# Design review: a minibinder against a MerR family regulator

The target is a MerR family transcriptional regulator from Actinomycetes.

Target sequence: MRIGELAARTGVSVRSLRYYEEQQLLAPVRSGSGQRHYPESAVARVRYIQELYSAGLGSKAVLEIMPCVLAGQADPALLEKLIAQRDRIADQVAELTATRDRLDMIIETTRKYTGTGEVCRNPLNTPGHPHESCFPPKEPDTAARMA

Starting binder sequence: SNRAFFREIFLIGMRHPDSLARFLAKFINTPEGRKLARKFTEAIKNGDSEEELGELFAEFMEYLQENDPEFFFKFLDLADELEDQ

The predicted pose of the binder on its target:
Amino acid sequence: MRIGELAARTGVSVRSLRYYEEQQLLAPVRSGSGQRHYPESAVARVRYIQELYSAGLGSKAVLEIMPCVLAGQADPALLEKLIAQRDRIADQVAELTATRDRLDMIIETTRKYTGTGEVCRNPLNTPGHPHESCFPPKEPDTAARMA
Amino acid sequence: SNRAFFREIFLIGMRHPDSLARFLAKFINTPEGRKLARKFTEAIKNGDSEEELGELFAEFMEYLQENDPEFFFKFLDLADELEDQ
């Protein structure tokens, strides 16, 4: 098949497939006219590569993993790199979850004062009002740190 | 080579400066993105050649292919879309 059909069947763009070739992750076969052709097995190979990149692995790691998949074995150094990547992703998930939770508090407060006629008093519109106001509390309490 | 591959993408981006700027703005909120933005700004102010700007772009793409593959492939997809216009 030609590169356009491979792209359609895998959902990977032509430019990304050309990048896989530049990394030596994908090898076309040249026809007698010099055109790039790909065997049926290329579909599975592209999908494996796509899965590895979707896991957040960089090209160096993907290049190390593909031979190990074919050989059915890997060394401990590769395992350590994969665990480090998993831990980095876990940290990112925790950070995004905390951000989402902060936004949920703002949404909840905003919903409470939307269209109700009630006025949320807070330190910004009412000097001396407690930090536990109509919008998310500050962290940490500045008065406590001064003590 | 990766540099020739990345230069082709750079030239597509230079033909679509608004799309490139919007894409880079999504990245600028990282320390690496801000460092790259400063390098490009200095290179433009110094009158650096298109060749020198292309080398900075290649450094950026090399960073992304290792450290942010999701963003890297989104850039490749953008280049495909822009080339078809």

All structures and outcomes described here come from computation, and none was measured.

## Helix 4 and the Arg15 contact

The first design changed the binder's asparagine 67 to phenylalanine, and predicted binding was weaker. Neither side chain, on helix 4, held a steady target contact. However, neighboring Glu66 lost its hydrogen bonds to the backbone of target Ser59 and Lys60 and its packing against Lys60, suggesting that the bulky ring disturbed the local fit. The starting design remained the running best.

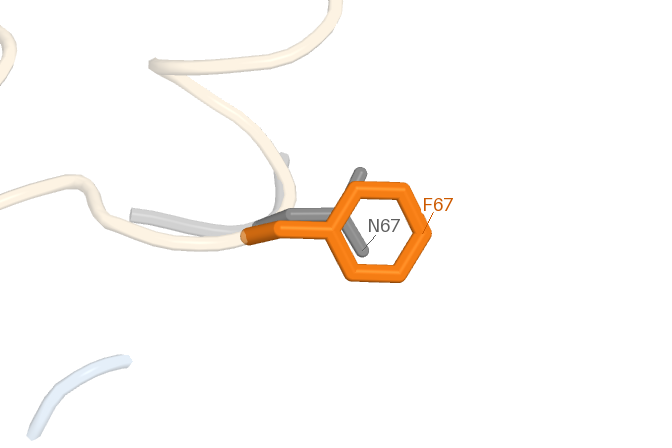
Asparagine 67 to phenylalanine, with the old side chain in gray and the new in orange; target residues, blue in these close-ups, are too distant to appear here. The close-ups each come from a single predicted structure, whose polar contacts are dashed; the text follows the consensus of the predictions, so the two can differ.

Changing isoleucine 9 to threonine together with phenylalanine 75 to leucine was predicted to improve binding. On helix 1, Ile9 had packed against target Arg15, whereas Thr9 hydrogen-bonded to it, a plausible match for a charged side chain. Position 75, on helix 5, had no steady contact either way, while binder Asp80 gained packing against target Ser13. Neither replacement could be credited alone, and both were carried into the new running best.

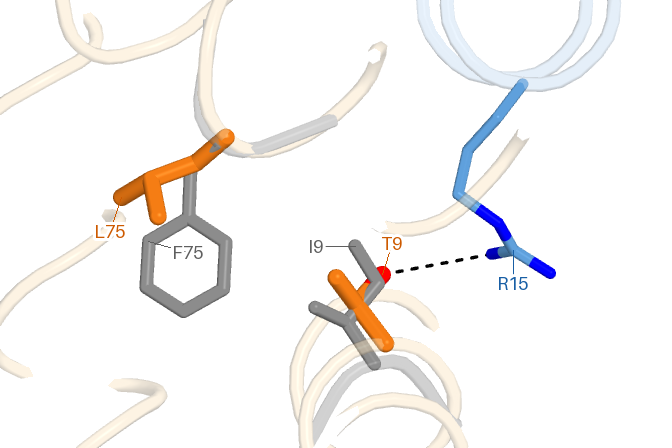
Isoleucine 9 to threonine and phenylalanine 75 to leucine, with target Arg15.

## Around Tyr19 and the Gly56 loop

Glutamine 65 to aspartate, paired with aspartate 80 to glutamate, was predicted to be neutral and was not kept. Gln65 had packed against and hydrogen-bonded to target Tyr19, with a backbone bond to Ser59. Asp65 kept a Tyr19 hydrogen bond but shifted its packing to Ser59, bonding to that residue's side chain and backbone as binder Glu66 let go of it. Glu80 traded packing on target Arg15 for contacts with Val14, and binder Thr9 lost its Arg15 bond. Gains and losses apparently balanced.

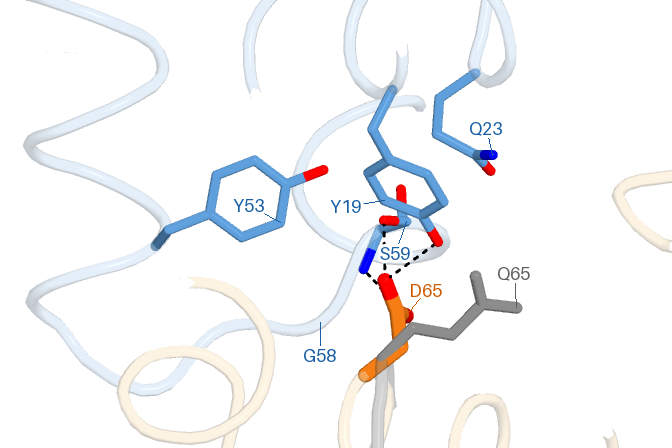
Glutamine 65 to aspartate, with target Tyr19, Gln23, Tyr53, Gly58 and Ser59.

The design combining phenylalanine 5 to glycine and threonine 9 to asparagine was predicted to be strongly deleterious. Phe5 had lain against target Arg15, Arg18, Tyr19 and Glu22, and Thr9 had bonded to Arg15. The variant could not be placed reliably on the target. Glycine removes the ring and tends to loosen a helix, making it the likelier cause, although Asn9 may have contributed.

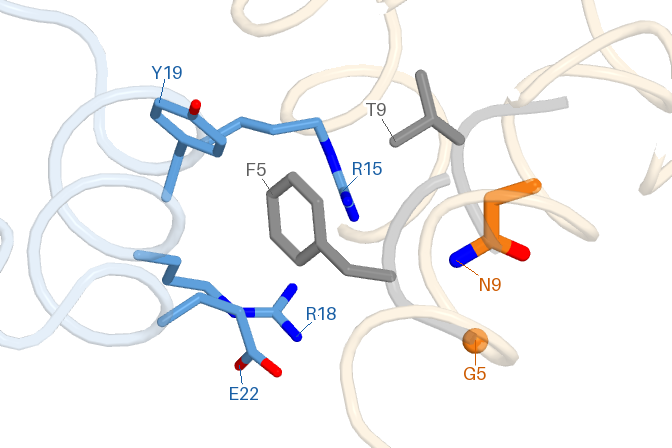
Phenylalanine 5 to glycine and threonine 9 to asparagine, laid onto the earlier design's pose beside target Arg15, Arg18, Tyr19 and Glu22.

With proline 69 to arginine and aspartate 77 to glycine, both on helix 5, predicted binding was much weaker. Pro69 had rested on target Gly56; Arg69 reached Tyr53, Leu57 and Gly58 and bonded to the loop's backbone. Gly77 only grazed target Ser13, whereas Asp77 had hydrogen-bonded to Ser13 and Ser16. Binder Gln65 and Glu66 also lost bonds to the Ser59 backbone, and Gln65 its Tyr19 packing. The new contacts, including those of binder Asp80 with target Val14, evidently did not compensate.

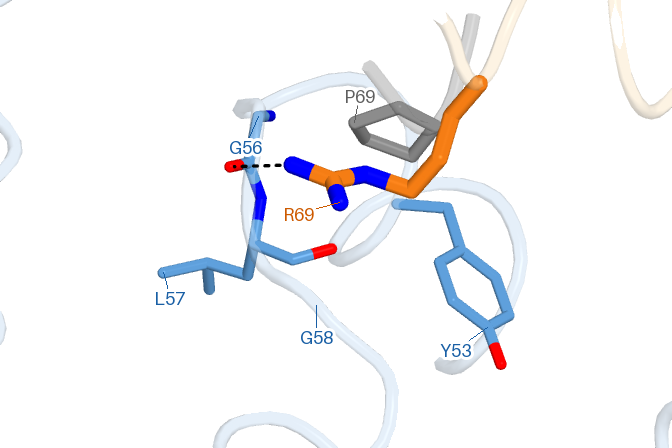
Proline 69 to arginine, with target Tyr53, Gly56, Leu57 and Gly58.

## Helix 1 and its surroundings

Glycine 13 to leucine was predicted to stabilize the complex. Neither residue had a steady target contact, so the contacts did not explain the gain. Leucine favors a helix more than glycine does and may have firmed up helix 1, which presents Phe5 and Thr9 to the target. This design became the running best.

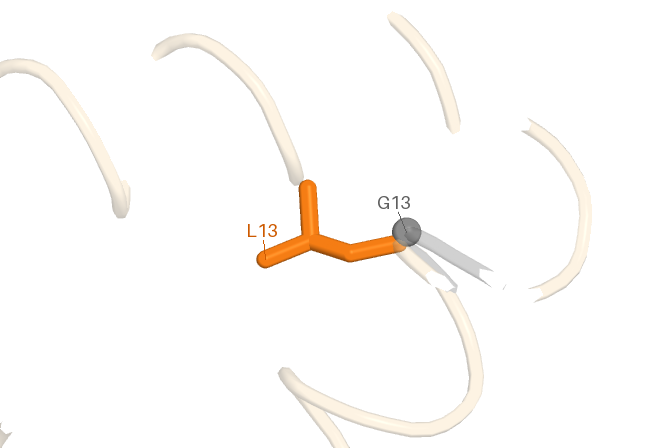
Glycine 13 to leucine, with no target residue near enough to be drawn.

Predicted binding was essentially unchanged by isoleucine 12 to valine with alanine 25 to serine. Both Ile12 and Val12 just brushed target Arg15, and position 25, on helix 2, had no steady contact before or after. These modest changes seemed to ask little of the interface, and neither was kept.

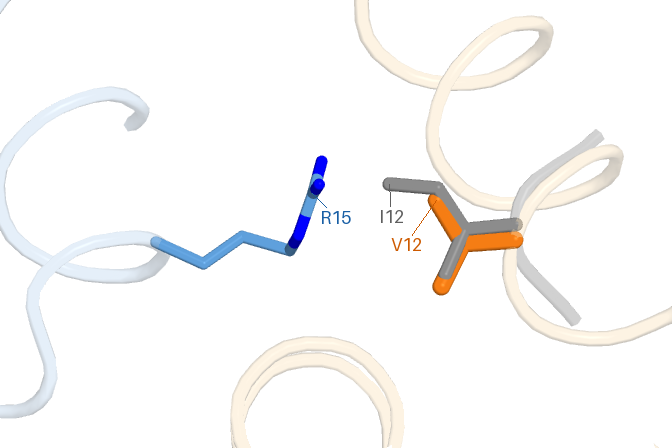
Isoleucine 12 to valine, with target Arg15.

Asparagine 2 to glutamate was also predicted to be neutral. Glu2 preserved the hydrogen bond that Asn2 made to target Gln23 and added one through its own backbone to Glu22. Either polar side chain appeared adequate at this edge, and the running best retained Asn2.

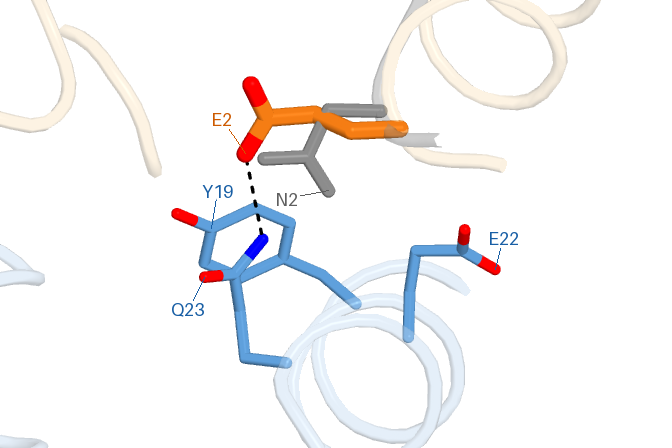
Asparagine 2 to glutamate, with target Tyr19, Glu22 and Gln23.

## The Tyr19 patch and the Ser59–Lys60 backbone

Phenylalanine 5 to tyrosine plus glutamine 65 to arginine was predicted to impair binding severely. Tyr5 kept the packing of Phe5 and added a hydrogen bond to the backbone of target Arg15. Arg65 retained the bonds to Tyr19 and Ser59 and gained one to Gln23, but no longer packed against Tyr19. That lost packing, extra positive charge near a basic target surface, or a crowded hydroxyl could each have outweighed the added bonds.

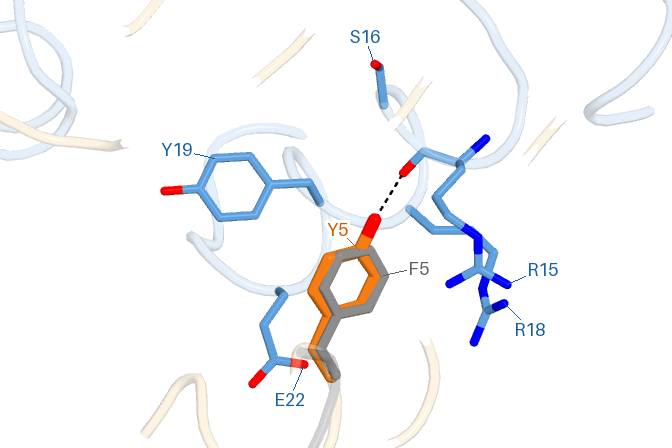
Phenylalanine 5 to tyrosine, with target Arg15, Ser16, Arg18, Tyr19 and Glu22.

A design with glutamate 66 to histidine and phenylalanine 72 to isoleucine was predicted to destabilize the complex greatly. Glu66 had packed against target Ser59 and Lys60 and bonded to their backbone, while His66 made no steady contact. Ile72 still packed against target Tyr19, as Phe72 had. Binder Gln65 lost its backbone bond to Ser59, and Pro69 left Gly56. This pattern pointed toward position 66, without excluding a cost from the smaller Ile72.

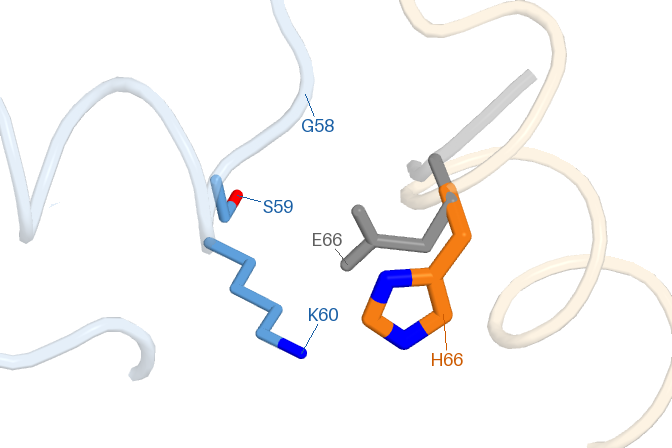
Glutamate 66 to histidine, with target Gly58, Ser59 and Lys60.

Serine 1 to leucine with proline 69 to aspartate gave much weaker predicted binding. The terminal Ser1 had only skimmed target Glu22, and Leu1 had no steady contact. Asp69 gave up proline's packing on target Gly56 for glancing contacts with Tyr53, Leu57 and Gly58, while binder Gln65 and Glu66 lost their hold on Ser59. Both charged replacements at position 69 had thus accompanied large losses, suggesting a need for compact, rigid proline, though neither was tested alone.

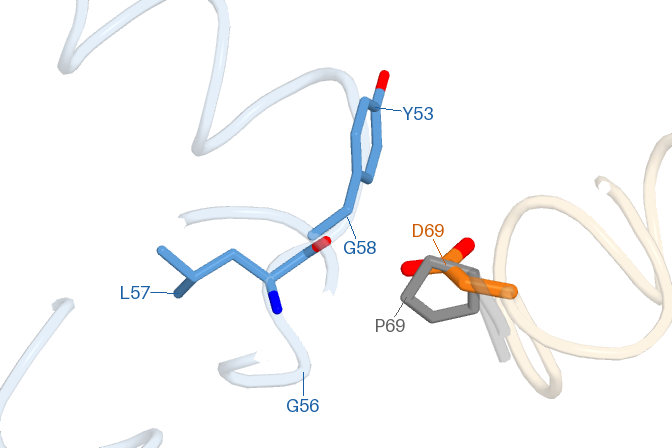
Proline 69 to aspartate, with target Tyr53, Gly56, Leu57 and Gly58.

Aspartate 18 to glutamate, combined with glutamine 65 to aspartate, left predicted binding about the same and was not adopted. Binder position 18, on helix 2, made no steady contact in either form. Asp65 again kept a hydrogen bond to target Tyr19, lost the packing there, and took over Ser59 from binder Glu66. Losing that Tyr19 packing therefore seemed tolerable, at least when other contacts replaced it.

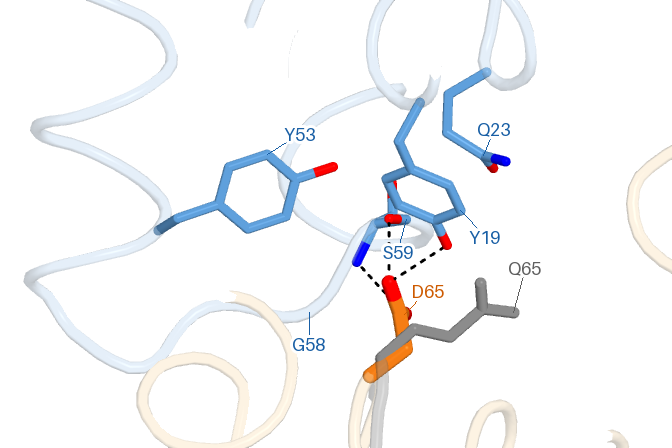
Glutamine 65 to aspartate, with target Tyr19, Gln23, Tyr53, Gly58 and Ser59.

Glutamine 65 to arginine alongside phenylalanine 73 to leucine was predicted to be highly deleterious. Gln65 had linked target Tyr19 and Ser59, and Phe73 had nestled among Ser16, Tyr19, Tyr20 and Tyr53. No dependable binding arrangement emerged for the variant. Leucine may fill this aromatic site poorly, but Arg65 had already appeared in a much weaker prediction, so the cause remained ambiguous.

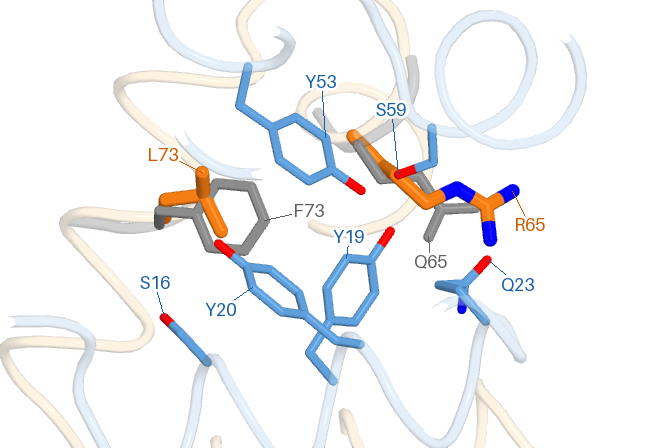
Phenylalanine 73 to leucine and glutamine 65 to arginine, with target Ser16, Tyr19, Tyr20, Gln23, Tyr53 and Ser59.

Phenylalanine 72 to tyrosine was predicted to impair binding. Tyr72 packed against target Tyr19 just as Phe72 had, but binder Phe6 lost its contact with that same residue. The added hydroxyl may have displaced a neighbor in this nonpolar cluster, so preserving the ring was not enough.

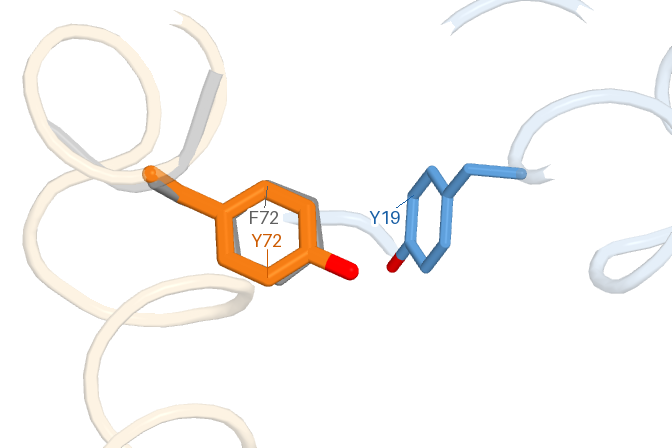
Phenylalanine 72 to tyrosine, with target Tyr19.

Predicted binding was weaker with glutamate 66 to methionine. Met66 kept none of glutamate's steady contacts with target Ser59 and Lys60. As with His66, the binder's Gln65 lost its backbone bond to Ser59 and its Pro69 lost Gly56. This single replacement supported a role for the carboxylate, which is well suited to accepting hydrogen bonds from backbone amides at the start of a target helix.

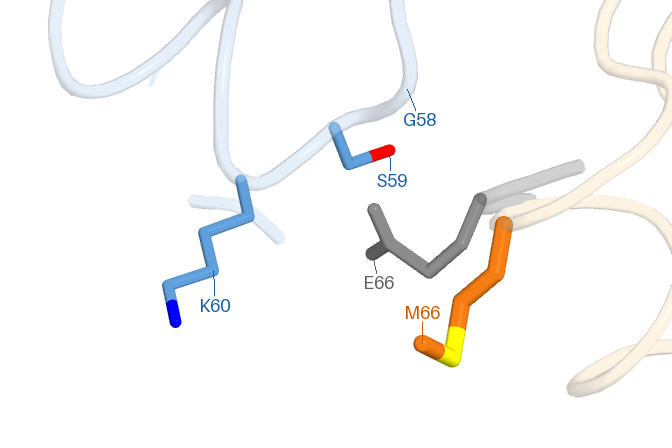
Glutamate 66 to methionine, with target Gly58, Ser59 and Lys60.

## The supporting helices and the Ser13–Ser16 edge

Glycine 54 to leucine was predicted to have no appreciable effect and was not carried forward. This helix 4 position had no steady target contact with either residue. Given the earlier result at binder position 13, the benefit of replacing a helical glycine seemed to depend on its location.

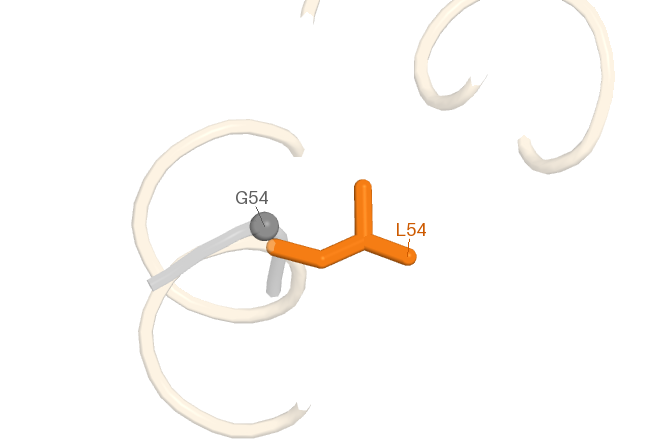
Glycine 54 to leucine, with no target residue within drawing distance.

Together, phenylalanine 6 to alanine and aspartate 77 to glutamate were predicted to destabilize the complex. Ala6 lost the packing that Phe6 made against target Tyr19. The longer Glu77 lay against target Ser13 but lacked aspartate's hydrogen bonds to Ser13 and Ser16. Binder Glu66 gained packing on target Gly58, apparently too little to offset these losses, whose separate costs were unknown.

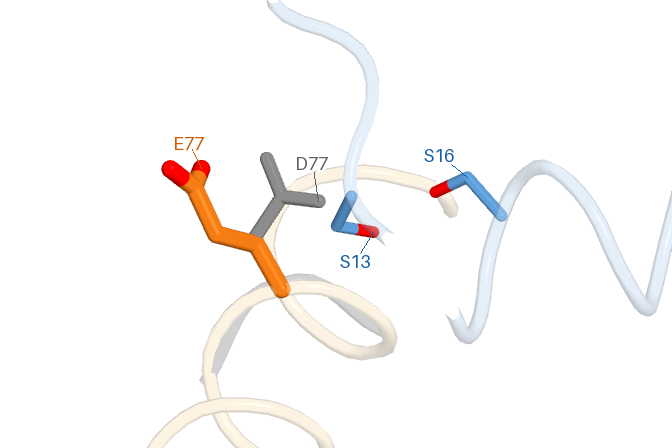
Aspartate 77 to glutamate, with target Ser13 and Ser16.

Lysine 45 to arginine was predicted to be neutral. The replacement preserved a positive charge on helix 3, where neither residue engaged the target steadily. The running best kept Lys45.

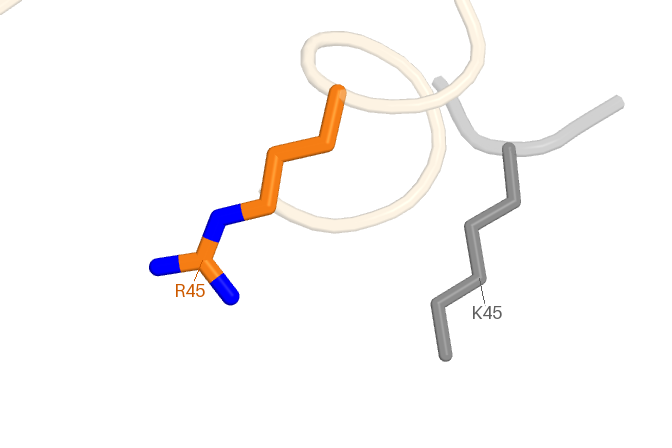
Lysine 45 to arginine, with the old binder laid onto the new pose and no target residue close enough to show.

Leucine 56 to alanine made no clear difference to predicted binding. Neither side chain on helix 4 had a steady target contact, and alanine suits a helix, which may explain the tolerance. Leu56 stayed in the binder.

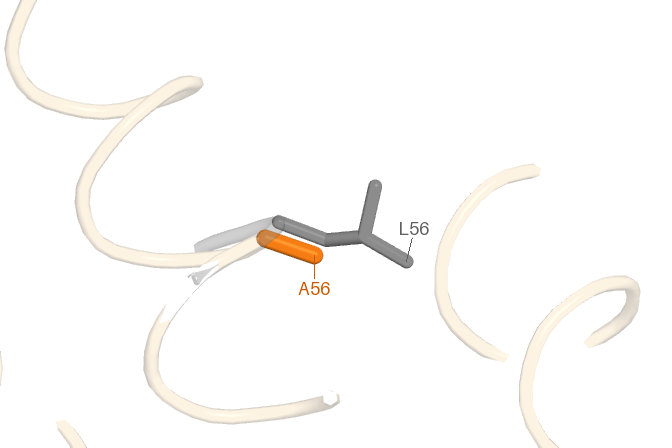
Leucine 56 to alanine, with no target residue near enough to appear.

## The complex and what the target favors

The best design overall carried isoleucine 9 to threonine, glycine 13 to leucine and phenylalanine 75 to leucine. Its predicted binding was much stronger than that of the starting design, and its interface was modelled with confidence.

Final binder sequence: SNRAFFRETFLILMRHPDSLARFLAKFINTPEGRKLARKFTEAIKNGDSEEELGELFAEFMEYLQENDPEFFFKLLDLADELEDQ

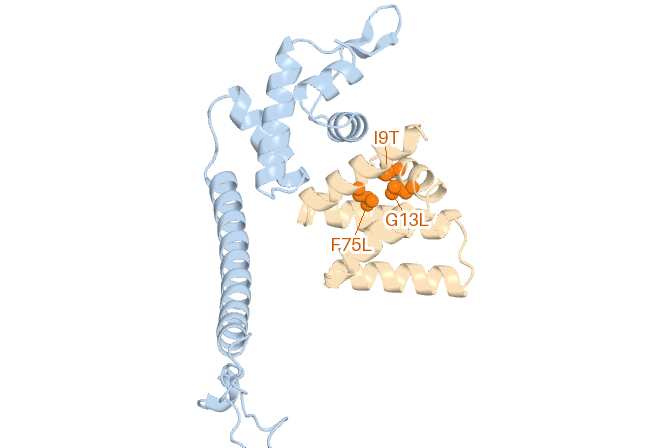
The whole final complex, with the target in pale blue, the binder in pale orange and the side chains that differ from the start as orange spheres.

The predictions favor a nonpolar cluster around target Tyr19, supplied by binder Phe5, Phe6, Phe72, Phe73 and Leu76. Designs that shrank any of these rings or added a hydroxyl had weaker predicted binding, although only tyrosine at position 72 was tested alone.

Around that cluster, they favor polar and acidic partners. Target Arg15 was met by binder Glu8, Thr9, Asp80 and Glu83, and target Ser13 and Ser16 by the short carboxylate of Asp77. Near target Gly56 to Lys60, the preferred binder residues were glutamate at 66, proline at 69, and glutamine or aspartate at 65. Among the residues without steady target contact, leucine was favored over glycine at binder position 13.

The predictions argue against removing the binder's carboxylate at 66 or placing phenylalanine at 67. More tentatively, because the edits were paired, they disfavor arginine at 65, charge at 69, and glycine at 5 or 77. Extra hydrogen bonds alone did not ensure stronger predicted binding, and the predictions favor keeping both the Tyr19 cluster and the hold on the Ser59–Lys60 backbone intact.